# Mutating a minibinder against pre-mRNA-splicing factor cwf14

Target, cwf14: MPRLRTSRTKRPPDGFDEIEPTLIEFQDRMRQIENTMGKGTKTEMLAPIFQLHHQRSRYIYDLYYKREAISTELYNWLLKQNYADGNLIAKWKKPGYEKLCCLRCIQTAESKFGSTCICRVPKSKLDKDQRVRCTHCGCNGCASCD

Starting binder: QDLEELMKELENVEEMTFEEFISIIIKLLRRIEFSGDKKEKKQLLKFLKRLKKRMEKEGSDKKSTIEVIEIIIEFLESMLQ

Folding the sequences together gives this model.
């Protein structure tokens, strides 16, 4: 199994070997997206990239905060090496944002009417037949109360 | 993070993995949509056009990176109308 290259010459913190195969799987999936980009339409390209970025960040968030399976030293090192989106993780720690799909869905600086992406609306406040799809990542809803 | 710092990081695009490049692109899009005015959007557009042209002129083998840059250019042009 290939080893990830790091941006540092130092050995990674203890525990990295246990999660490295999963990180390689994320890398391989990104390579697959990259290899297919010249074969599809240009307008279809970014959603899969953003979905994968979210999934990898979620994996590391779950390991540290939910499972308590990695040390603080390893967690901080992973963030520093850009394996996860620290800004997105910071939002997941806040009440109401535990399932947030991306930061664009809660942008308030451009939202002068208080509007957020439809994916943030709880399903109980939607019509039964109303379909929800995030315009940025394609999720079917990310409200925490659902 | 400052727009100029992110653009300076992209000057090293030929030395990046695709994942590293995408991480910077996500930060750029967040910065421009959150607080970018018209001048900053034009600045980024000019930078990306120059970067794409340089990569093509130097025969870069990073075709998917060039394609993502092209999509971002089209996105910025749409925002600026």

All structures and outcomes here are computed, with each mutation's effect inferred from a predicted interface rather than measured.

## Trial 1: methionine in place of Phe18 and Ile26, isoleucine in place of Leu29

These mutations seem to diminish affinity. All lie on the binder's second helix, where Phe18 rests against target Met30, Glu34, Met37 and Ile49, Ile26 meets target Phe50 and His53, and Leu29 grazes target Phe50. Flexible methionines may fill these sites less well, but the mutant has no reliable placement, so the cause is uncertain. The starting binder remains the baseline.

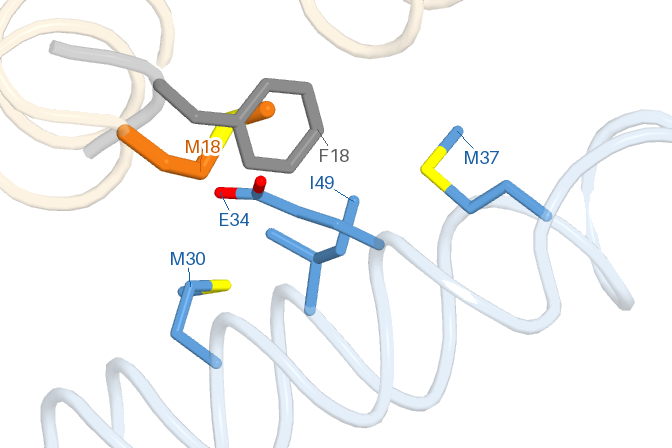
Methionine in place of Phe18 near target Met30, Glu34, Met37 and Ile49, with the old side chain gray, the new one orange and target residues blue. Dashes in these pictures mark polar contacts in a single prediction; the discussion ignores those that don't recur across predictions.

## Trial 2: asparagine in place of Glu33, threonine in place of Ile71

The complex bearing these mutations is likely no different from the baseline. Asn33 gives up a salt bridge to target Arg104 but lies against that residue and Gln107. On the fourth helix, the smaller Thr71 keeps target Met45 and Leu46 while losing Lys42. Neither lost contact appears essential, and neither mutation is kept.

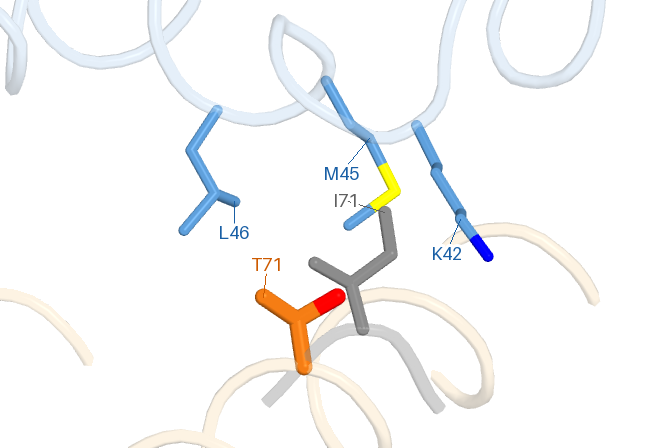
Threonine in place of Ile71, with target Lys42, Met45 and Leu46.

## Trial 3: tyrosine in place of Leu29, phenylalanine in place of Glu33, aspartate in place of Ser64

This set is likely a wash. The binder docks differently, with Tyr29 against target Met30 and Ile49 and hydrogen-bonded to His53. Phe33 trades the salt bridge with target Arg104 for a backbone hydrogen bond to target Arg56. Asp64 leaves target Glu34 and Met37 and only brushes Lys42. Gains and losses may cancel, and the baseline stands.

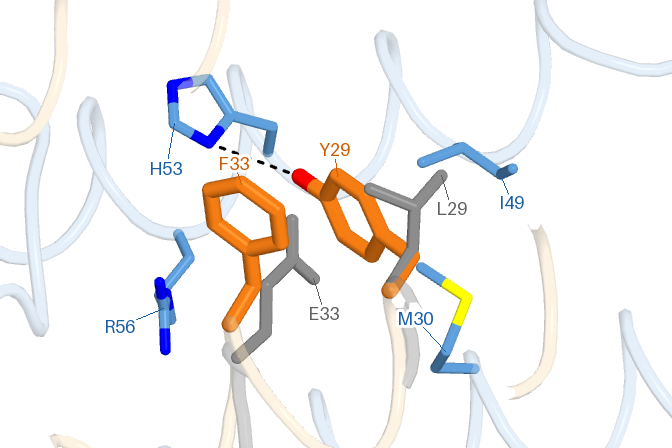
Phenylalanine in place of Glu33 and tyrosine in place of Leu29, with the old binder overlaid on the new pose beside target Met30, Ile49, His53 and Arg56.

## Trial 4: serine in place of Arg30, glutamate in place of Phe75

This pair is predicted to be a large improvement. Glu75, on the fourth helix, forms a salt bridge with target Arg104, which the phenylalanine hardly reached. Ser30 surrenders the arginine's salt bridge to target Asp85 and its packing on Asn87, and only skims Leu103. The binder shifts, bringing its Phe34 against target Lys91.

An acid plausibly suits target Arg104 better than a ring does, and a short residue at binder position 30 may let the helices settle. Neither mutation is tested alone. Both enter the baseline.

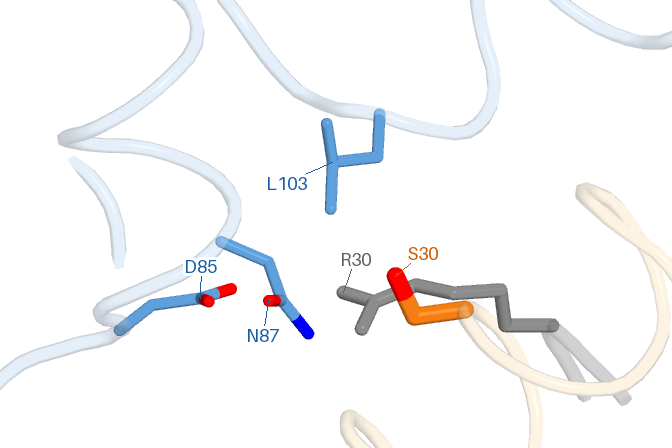
Serine in place of Arg30, with target Asp85, Asn87 and Leu103.

## Trial 5: glutamine in place of Glu9, methionine in place of Ser23 and Glu33

The binding outlook is likely neutral. Position 9, on the first helix, stays clear of the target. On the second helix, Met23 adds target His53 to the serine's contact with Asn82, while Met33 loses target Arg104 and keeps Gln107. The salt bridge from Glu33 again looks dispensable. The baseline is unchanged.

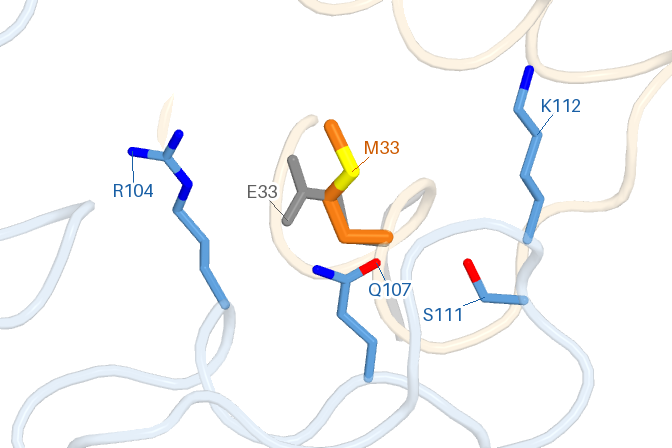
Methionine in place of Glu33, with target Arg104, Gln107, Ser111 and Lys112.

## Trial 6: methionine in place of Glu19, glutamine in place of Glu33

These mutations seem to leave affinity intact. Met19 keeps target Met30 and exchanges Gln27 for Leu52 and Arg56. Gln33 replaces its salt bridge with hydrogen bonding to the backbone of target Arg104 and Ile106. Elsewhere, binder Phe18 gains target Met37, Ser23 hydrogen-bonds to target Arg56, and Ile71 loses target Met45. The exchanges appear even, and neither mutation is adopted.

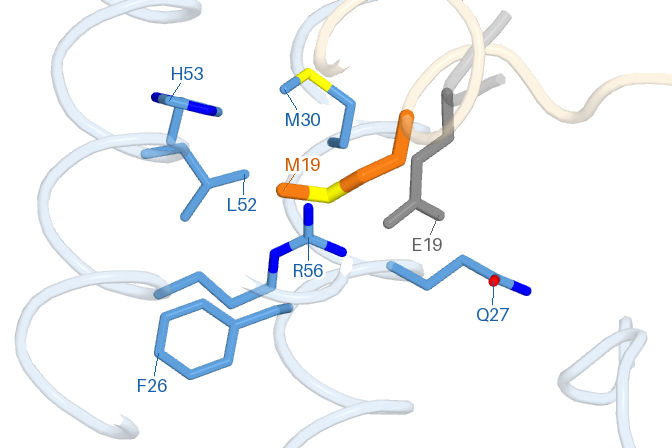
Methionine in place of Glu19, with target Gln27, Met30, Leu52 and Arg56.

## Trial 7: lysine in place of Phe18, leucine in place of Glu19, glutamine in place of Glu33

The resulting complex is likely far looser than with the baseline. No dependable docking emerges, so new contacts cannot be read. Gln33 and a nonpolar residue at position 19 were tolerated in trial 6, which casts suspicion on Lys18. It puts a charge where a ring covered target Met30 and Ile49, and nearby target Glu34 apparently does not compensate. The set is dropped.

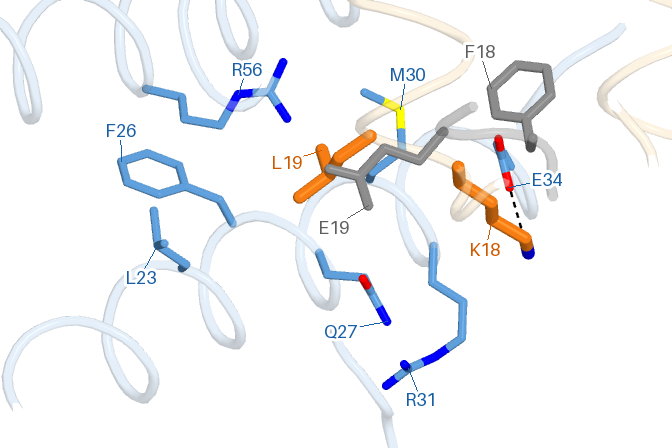
Leucine in place of Glu19 and lysine in place of Phe18, with target Gln27, Met30, Glu34 and Arg56.

## Trial 8: asparagine in place of Leu29, alanine in place of Glu75

This pair is likely a large setback. Both original residues engage target Arg104, Leu29 by packing and Glu75 through its charge. Asn29 merely grazes target Phe50, and Ala75 makes no lasting contact. The binder shifts, with Lys27 meeting target Asn82 and Glu33 hydrogen-bonding to the backbone of target Arg104. Loosening the hold on that arginine probably explains the loss, though either mutation could dominate. Both are discarded.

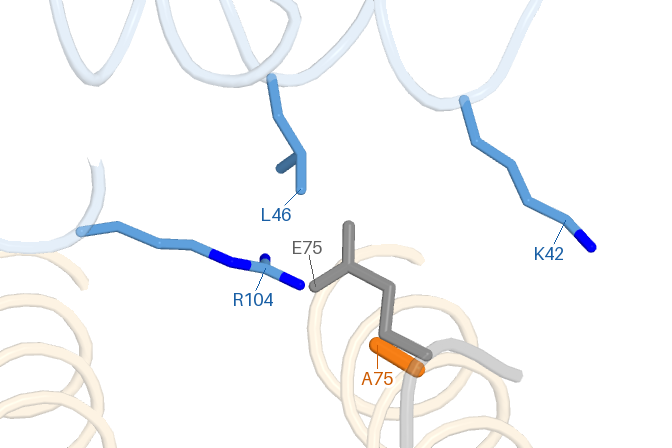
Alanine in place of Glu75, with target Lys42, Leu46 and Arg104.

## Trial 9: leucine in place of Phe18, isoleucine in place of Glu20, glycine in place of Ser23

The prediction shows no real change from the baseline. Leu18 preserves the contacts with target Met30, Glu34 and Ile49, suggesting that this site does not require a ring. Position 20 remains marginal, and Gly23 gives up packing on target Asn82. In a shifted pose, binder Ile22 gains target Phe50 and His53, while Lys27 and Ser64 lose hydrogen bonds and Phe34 leaves target Lys91. Nothing is carried forward.

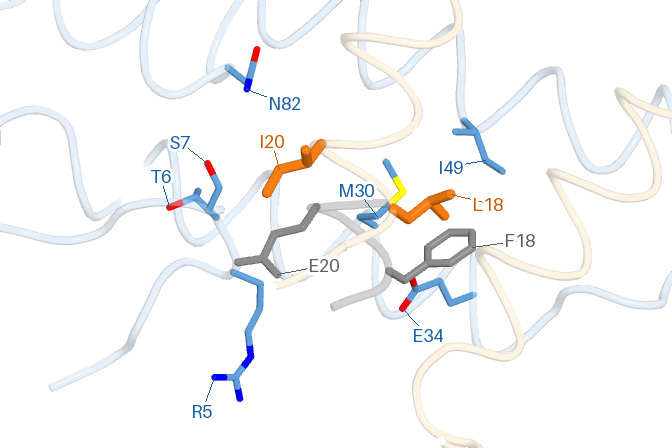
Leucine in place of Phe18 and isoleucine in place of Glu20, with target Arg5, Met30, Glu34, Ile49 and Asn82.

## Trial 10: arginine in place of Lys38, alanine in place of Ser64, leucine in place of Glu67

The binding outlook is likely positive. On the fourth helix, Leu67 packs against target Met37 and Met45, which the glutamate only skirted. Ala64 exchanges a hydrogen bond to the backbone of target Glu34 for packing on that residue and Met37. Arg38, on the third helix, loses a faint touch on target Glu110, and binder Phe34 leaves target Lys91.

Nonpolar cover for the target's methionines is the likeliest source of the gain, although no mutation is isolated. All three join the baseline.

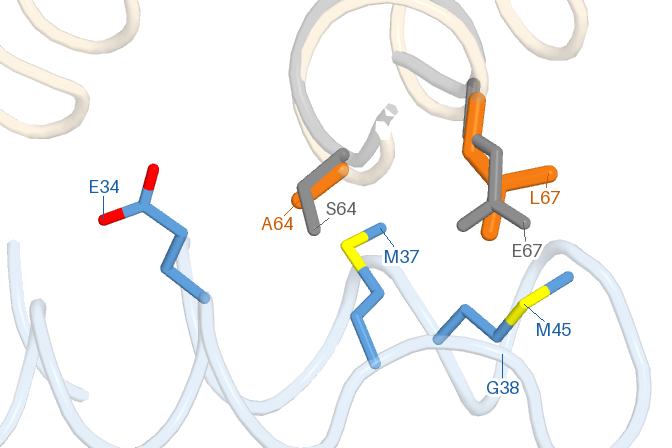
Alanine in place of Ser64 and leucine in place of Glu67, with target Glu34, Met37, Gly38 and Met45.

## Trial 11: serine in place of Glu19, glycine in place of Glu20, methionine in place of Ser23

These mutations seem to leave affinity where it was. Ser19 keeps target Met30, loses Gln27, and holds Arg56 by a hydrogen bond instead of a salt bridge. Position 20 has no stable contact either way. Met23 reaches target His53 and Asn82, while binder Val68 loses target Leu46. Position 19 apparently needs no charge. The baseline stays.

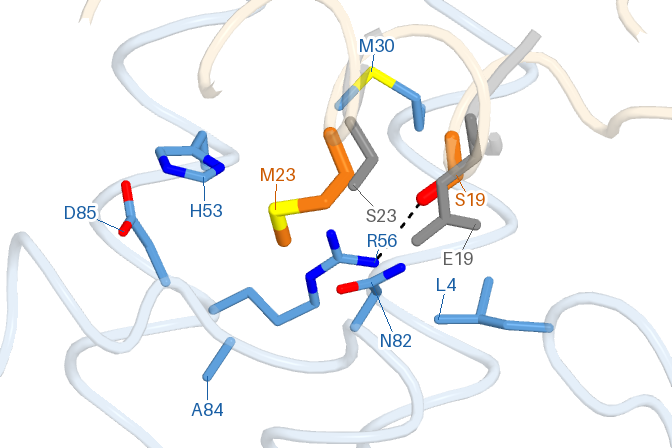
Serine in place of Glu19 and methionine in place of Ser23, with target Met30, His53, Arg56 and Asn82.

## Trial 12: methionine in place of Ser23, Glu33 and Lys41

This complex is likely about as tight as the baseline. Met23 again meets target His53 and Asn82. Met33 loses the salt bridge but spreads across target Leu103, Arg104, Gln107 and Phe113, and Met41 on the third helix also reaches that phenylalanine. Binder Glu74 stops packing on target Lys42. The extra nonpolar contact brings no predicted benefit and is not retained.

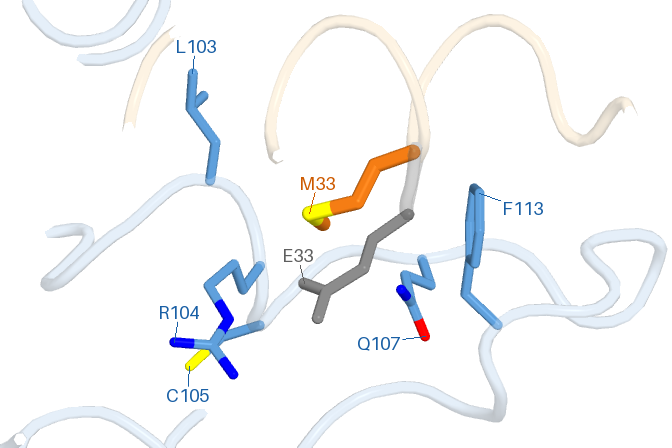
Methionine in place of Glu33, with target Leu103, Arg104, Gln107 and Phe113.

## Trial 13: serine in place of Glu19, methionine in place of Ser23

This pair is likely a wash. Ser19 hydrogen-bonds to target Arg56, Met23 lies against target His53, Asn82 and Asp85, and binder Val68 again loses target Leu46. The match with trial 11 suggests that Gly20 mattered little there. The baseline holds.

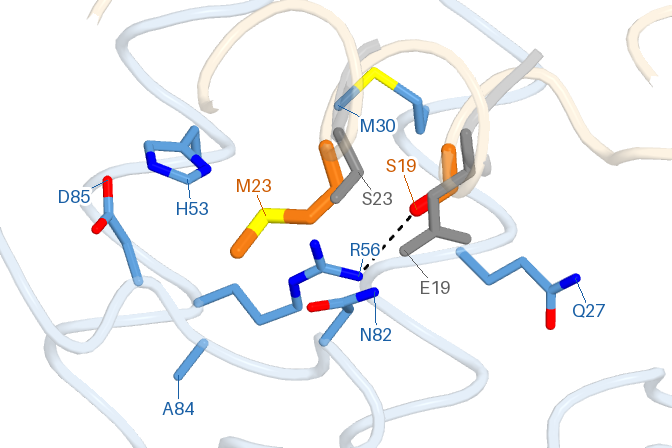
Serine in place of Glu19 and methionine in place of Ser23, with target Met30, His53, Arg56, Asn82 and Asp85.

## Trial 14: glutamine in place of Glu9, methionine in place of Ser23

The computed result is level with the baseline. Position 9 is away from the interface, so this nearly isolates Met23. It packs on target His53 and Asn82, while binder Glu74 loses its packing on target Lys42. A nonpolar chain may have little to gain on such a polar patch. Neither mutation is kept.

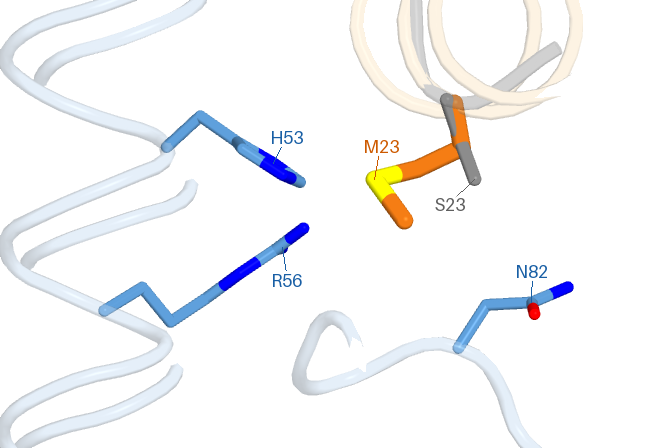
Methionine in place of Ser23, with target His53, Arg56 and Asn82.

## Trial 15: tyrosine in place of Phe18, glutamate in place of Met79

The binding outlook is likely strongly negative. Tyr18 keeps target Met30 and Glu34 but loses Ile49, and binder Val68 comes off target Met37. The added hydroxyl may fit poorly in this largely nonpolar site. Position 79 has no steady target contact before or after, but a charge there could disturb the binder's own fold, so Tyr18 cannot take all the blame. Both are rejected.

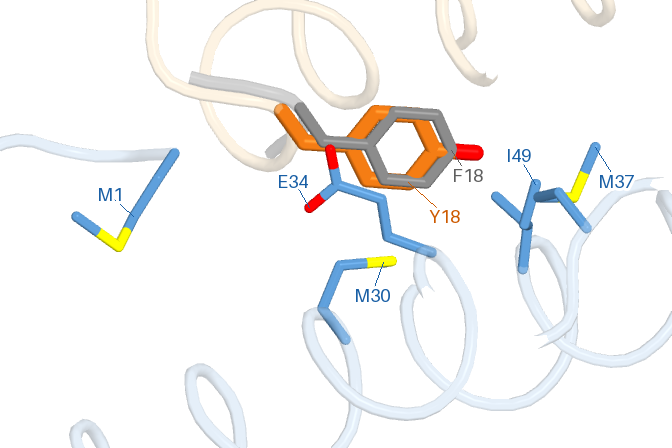
Tyrosine in place of Phe18, with target Met30, Glu34, Met37 and Ile49.

## Trial 16: methionine in place of Ser23, leucine in place of Phe34

These mutations seem to leave affinity unchanged. Met23 makes its usual contacts with target His53 and Asn82. Binder Phe34 packs on target Thr108 and shares a backbone hydrogen bond with it, whereas Leu34 scarcely reaches it. That loop contact appears to contribute little. The baseline is retained.

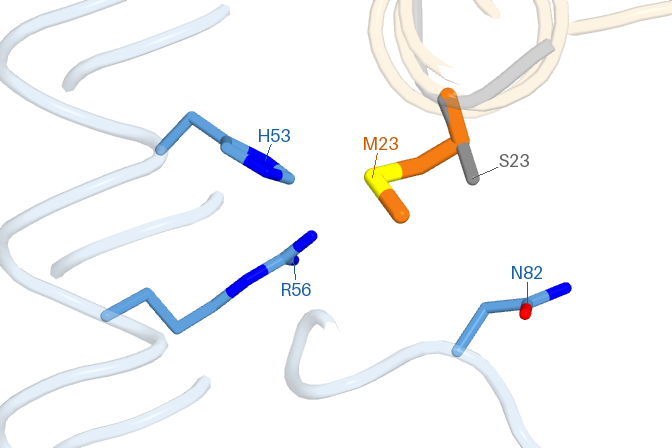
Methionine in place of Ser23, beside target His53, Arg56 and Asn82.

## Trial 17: tryptophan in place of Ile71, asparagine in place of Glu75

The complex is likely looser than with the baseline. Trp71 keeps target Lys42 and Leu46 but loses Met45, and neutral Asn75 forfeits the salt bridge to target Arg104. Binder Val68 loses target Leu46, while Leu29 gains target Phe50 and Phe34 gains target Leu103. As in trial 8, removing Glu75 accompanies a predicted loss, though the bulky tryptophan may contribute. Neither mutation is taken up.

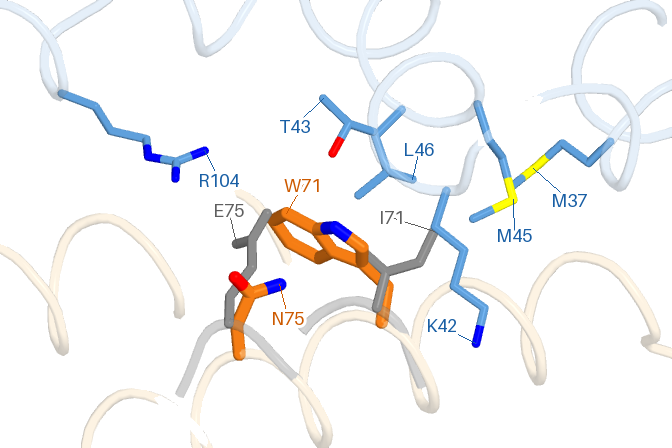
Tryptophan in place of Ile71 and asparagine in place of Glu75, with target Lys42, Met45, Leu46 and Arg104.

## Trial 18: methionine in place of Ser23 and Lys41

This pair is likely a wash. Met23 covers target His53 and Asn82, and Met41 trades a glancing contact with target Glu110 for packing on Phe113. With Glu33 present this time, the result still matches trial 12, suggesting that these peripheral contacts add little. The baseline stands.

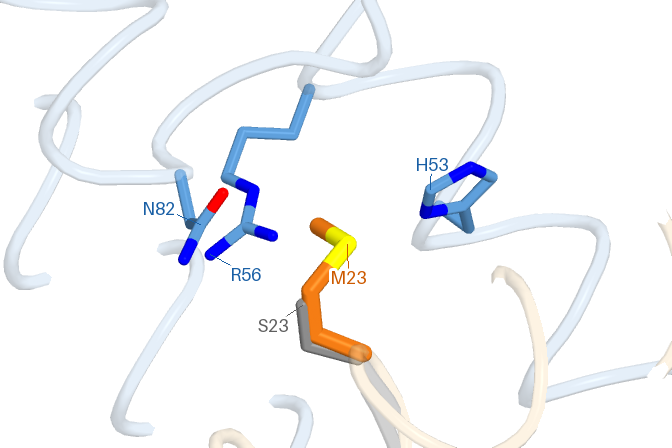
Methionine in place of Ser23, near target His53, Arg56 and Asn82.

## Trial 19: tyrosine in place of Phe34, leucine in place of Gln81

No change from the baseline is predicted. Tyr34 loses the packing and backbone hydrogen bond with target Thr108, only brushing it and Ala109. Position 81, at the binder's end, stays off the target. Like Leu34, the tyrosine suggests a permissive site. Neither mutation is kept.

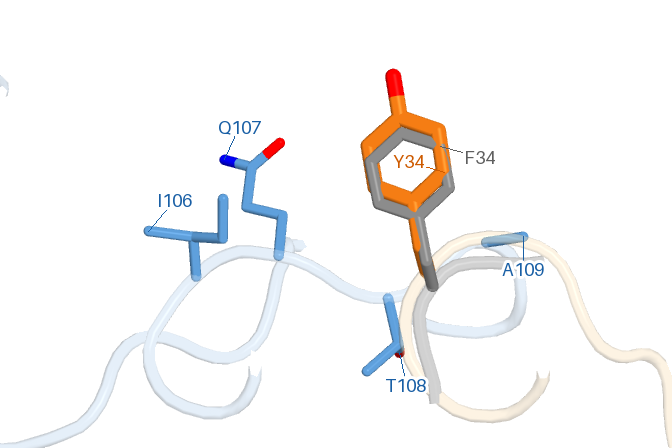
Tyrosine in place of Phe34, with target Gln107, Thr108 and Ala109.

## The resulting design

The best design comes from trial 10 and carries Ser30, Arg38, Ala64, Leu67 and Glu75. Its interface is modelled with confidence, and it is predicted to bind far better than the starting binder.

Final binder: QDLEELMKELENVEEMTFEEFISIIIKLLSRIEFSGDRKEKKQLLKFLKRLKKRMEKEGSDKKATILVIEIIIEELESMLQ

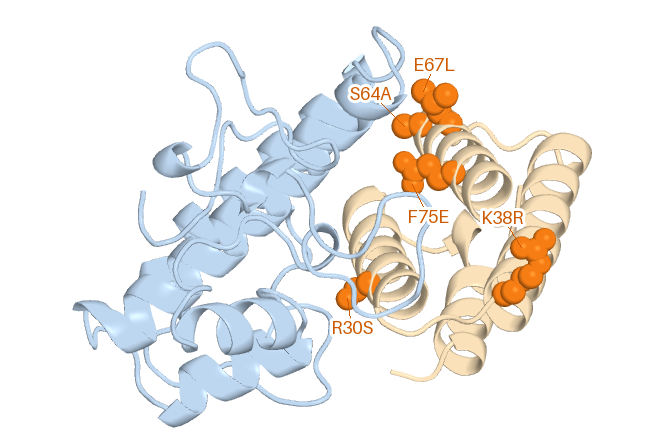
The whole final complex, with the target pale blue, the binder pale orange and side chains that differ from the start as orange spheres.

## What cwf14 wants from a binder

The predictions favor nonpolar side chains along the target's helical face. Binder position 18 suits phenylalanine or leucine against target Met30 and Ile49, with Ile22 alongside and Ile26 over target Phe50 and His53. On the fourth helix, Ala64, Leu67, Val68 and Ile71 cover target Met37, Met45 and Leu46.

They also favor glutamate at position 75, paired with target Arg104, together with Leu29 against the same arginine and a small Ser30 beside target Leu103. Because these mutations came in groups, their individual shares remain uncertain.

Binder positions 19, 20, 23, 33, 34 and 41 tolerate substitution, but added contacts there bring no predicted gain. The changes to avoid, each seen in a combination predicted to weaken binding, are lysine, tyrosine or methionine at position 18, methionine at 26, asparagine or isoleucine at 29, tryptophan at 71, glutamate at 79, and loss of the acid at 75.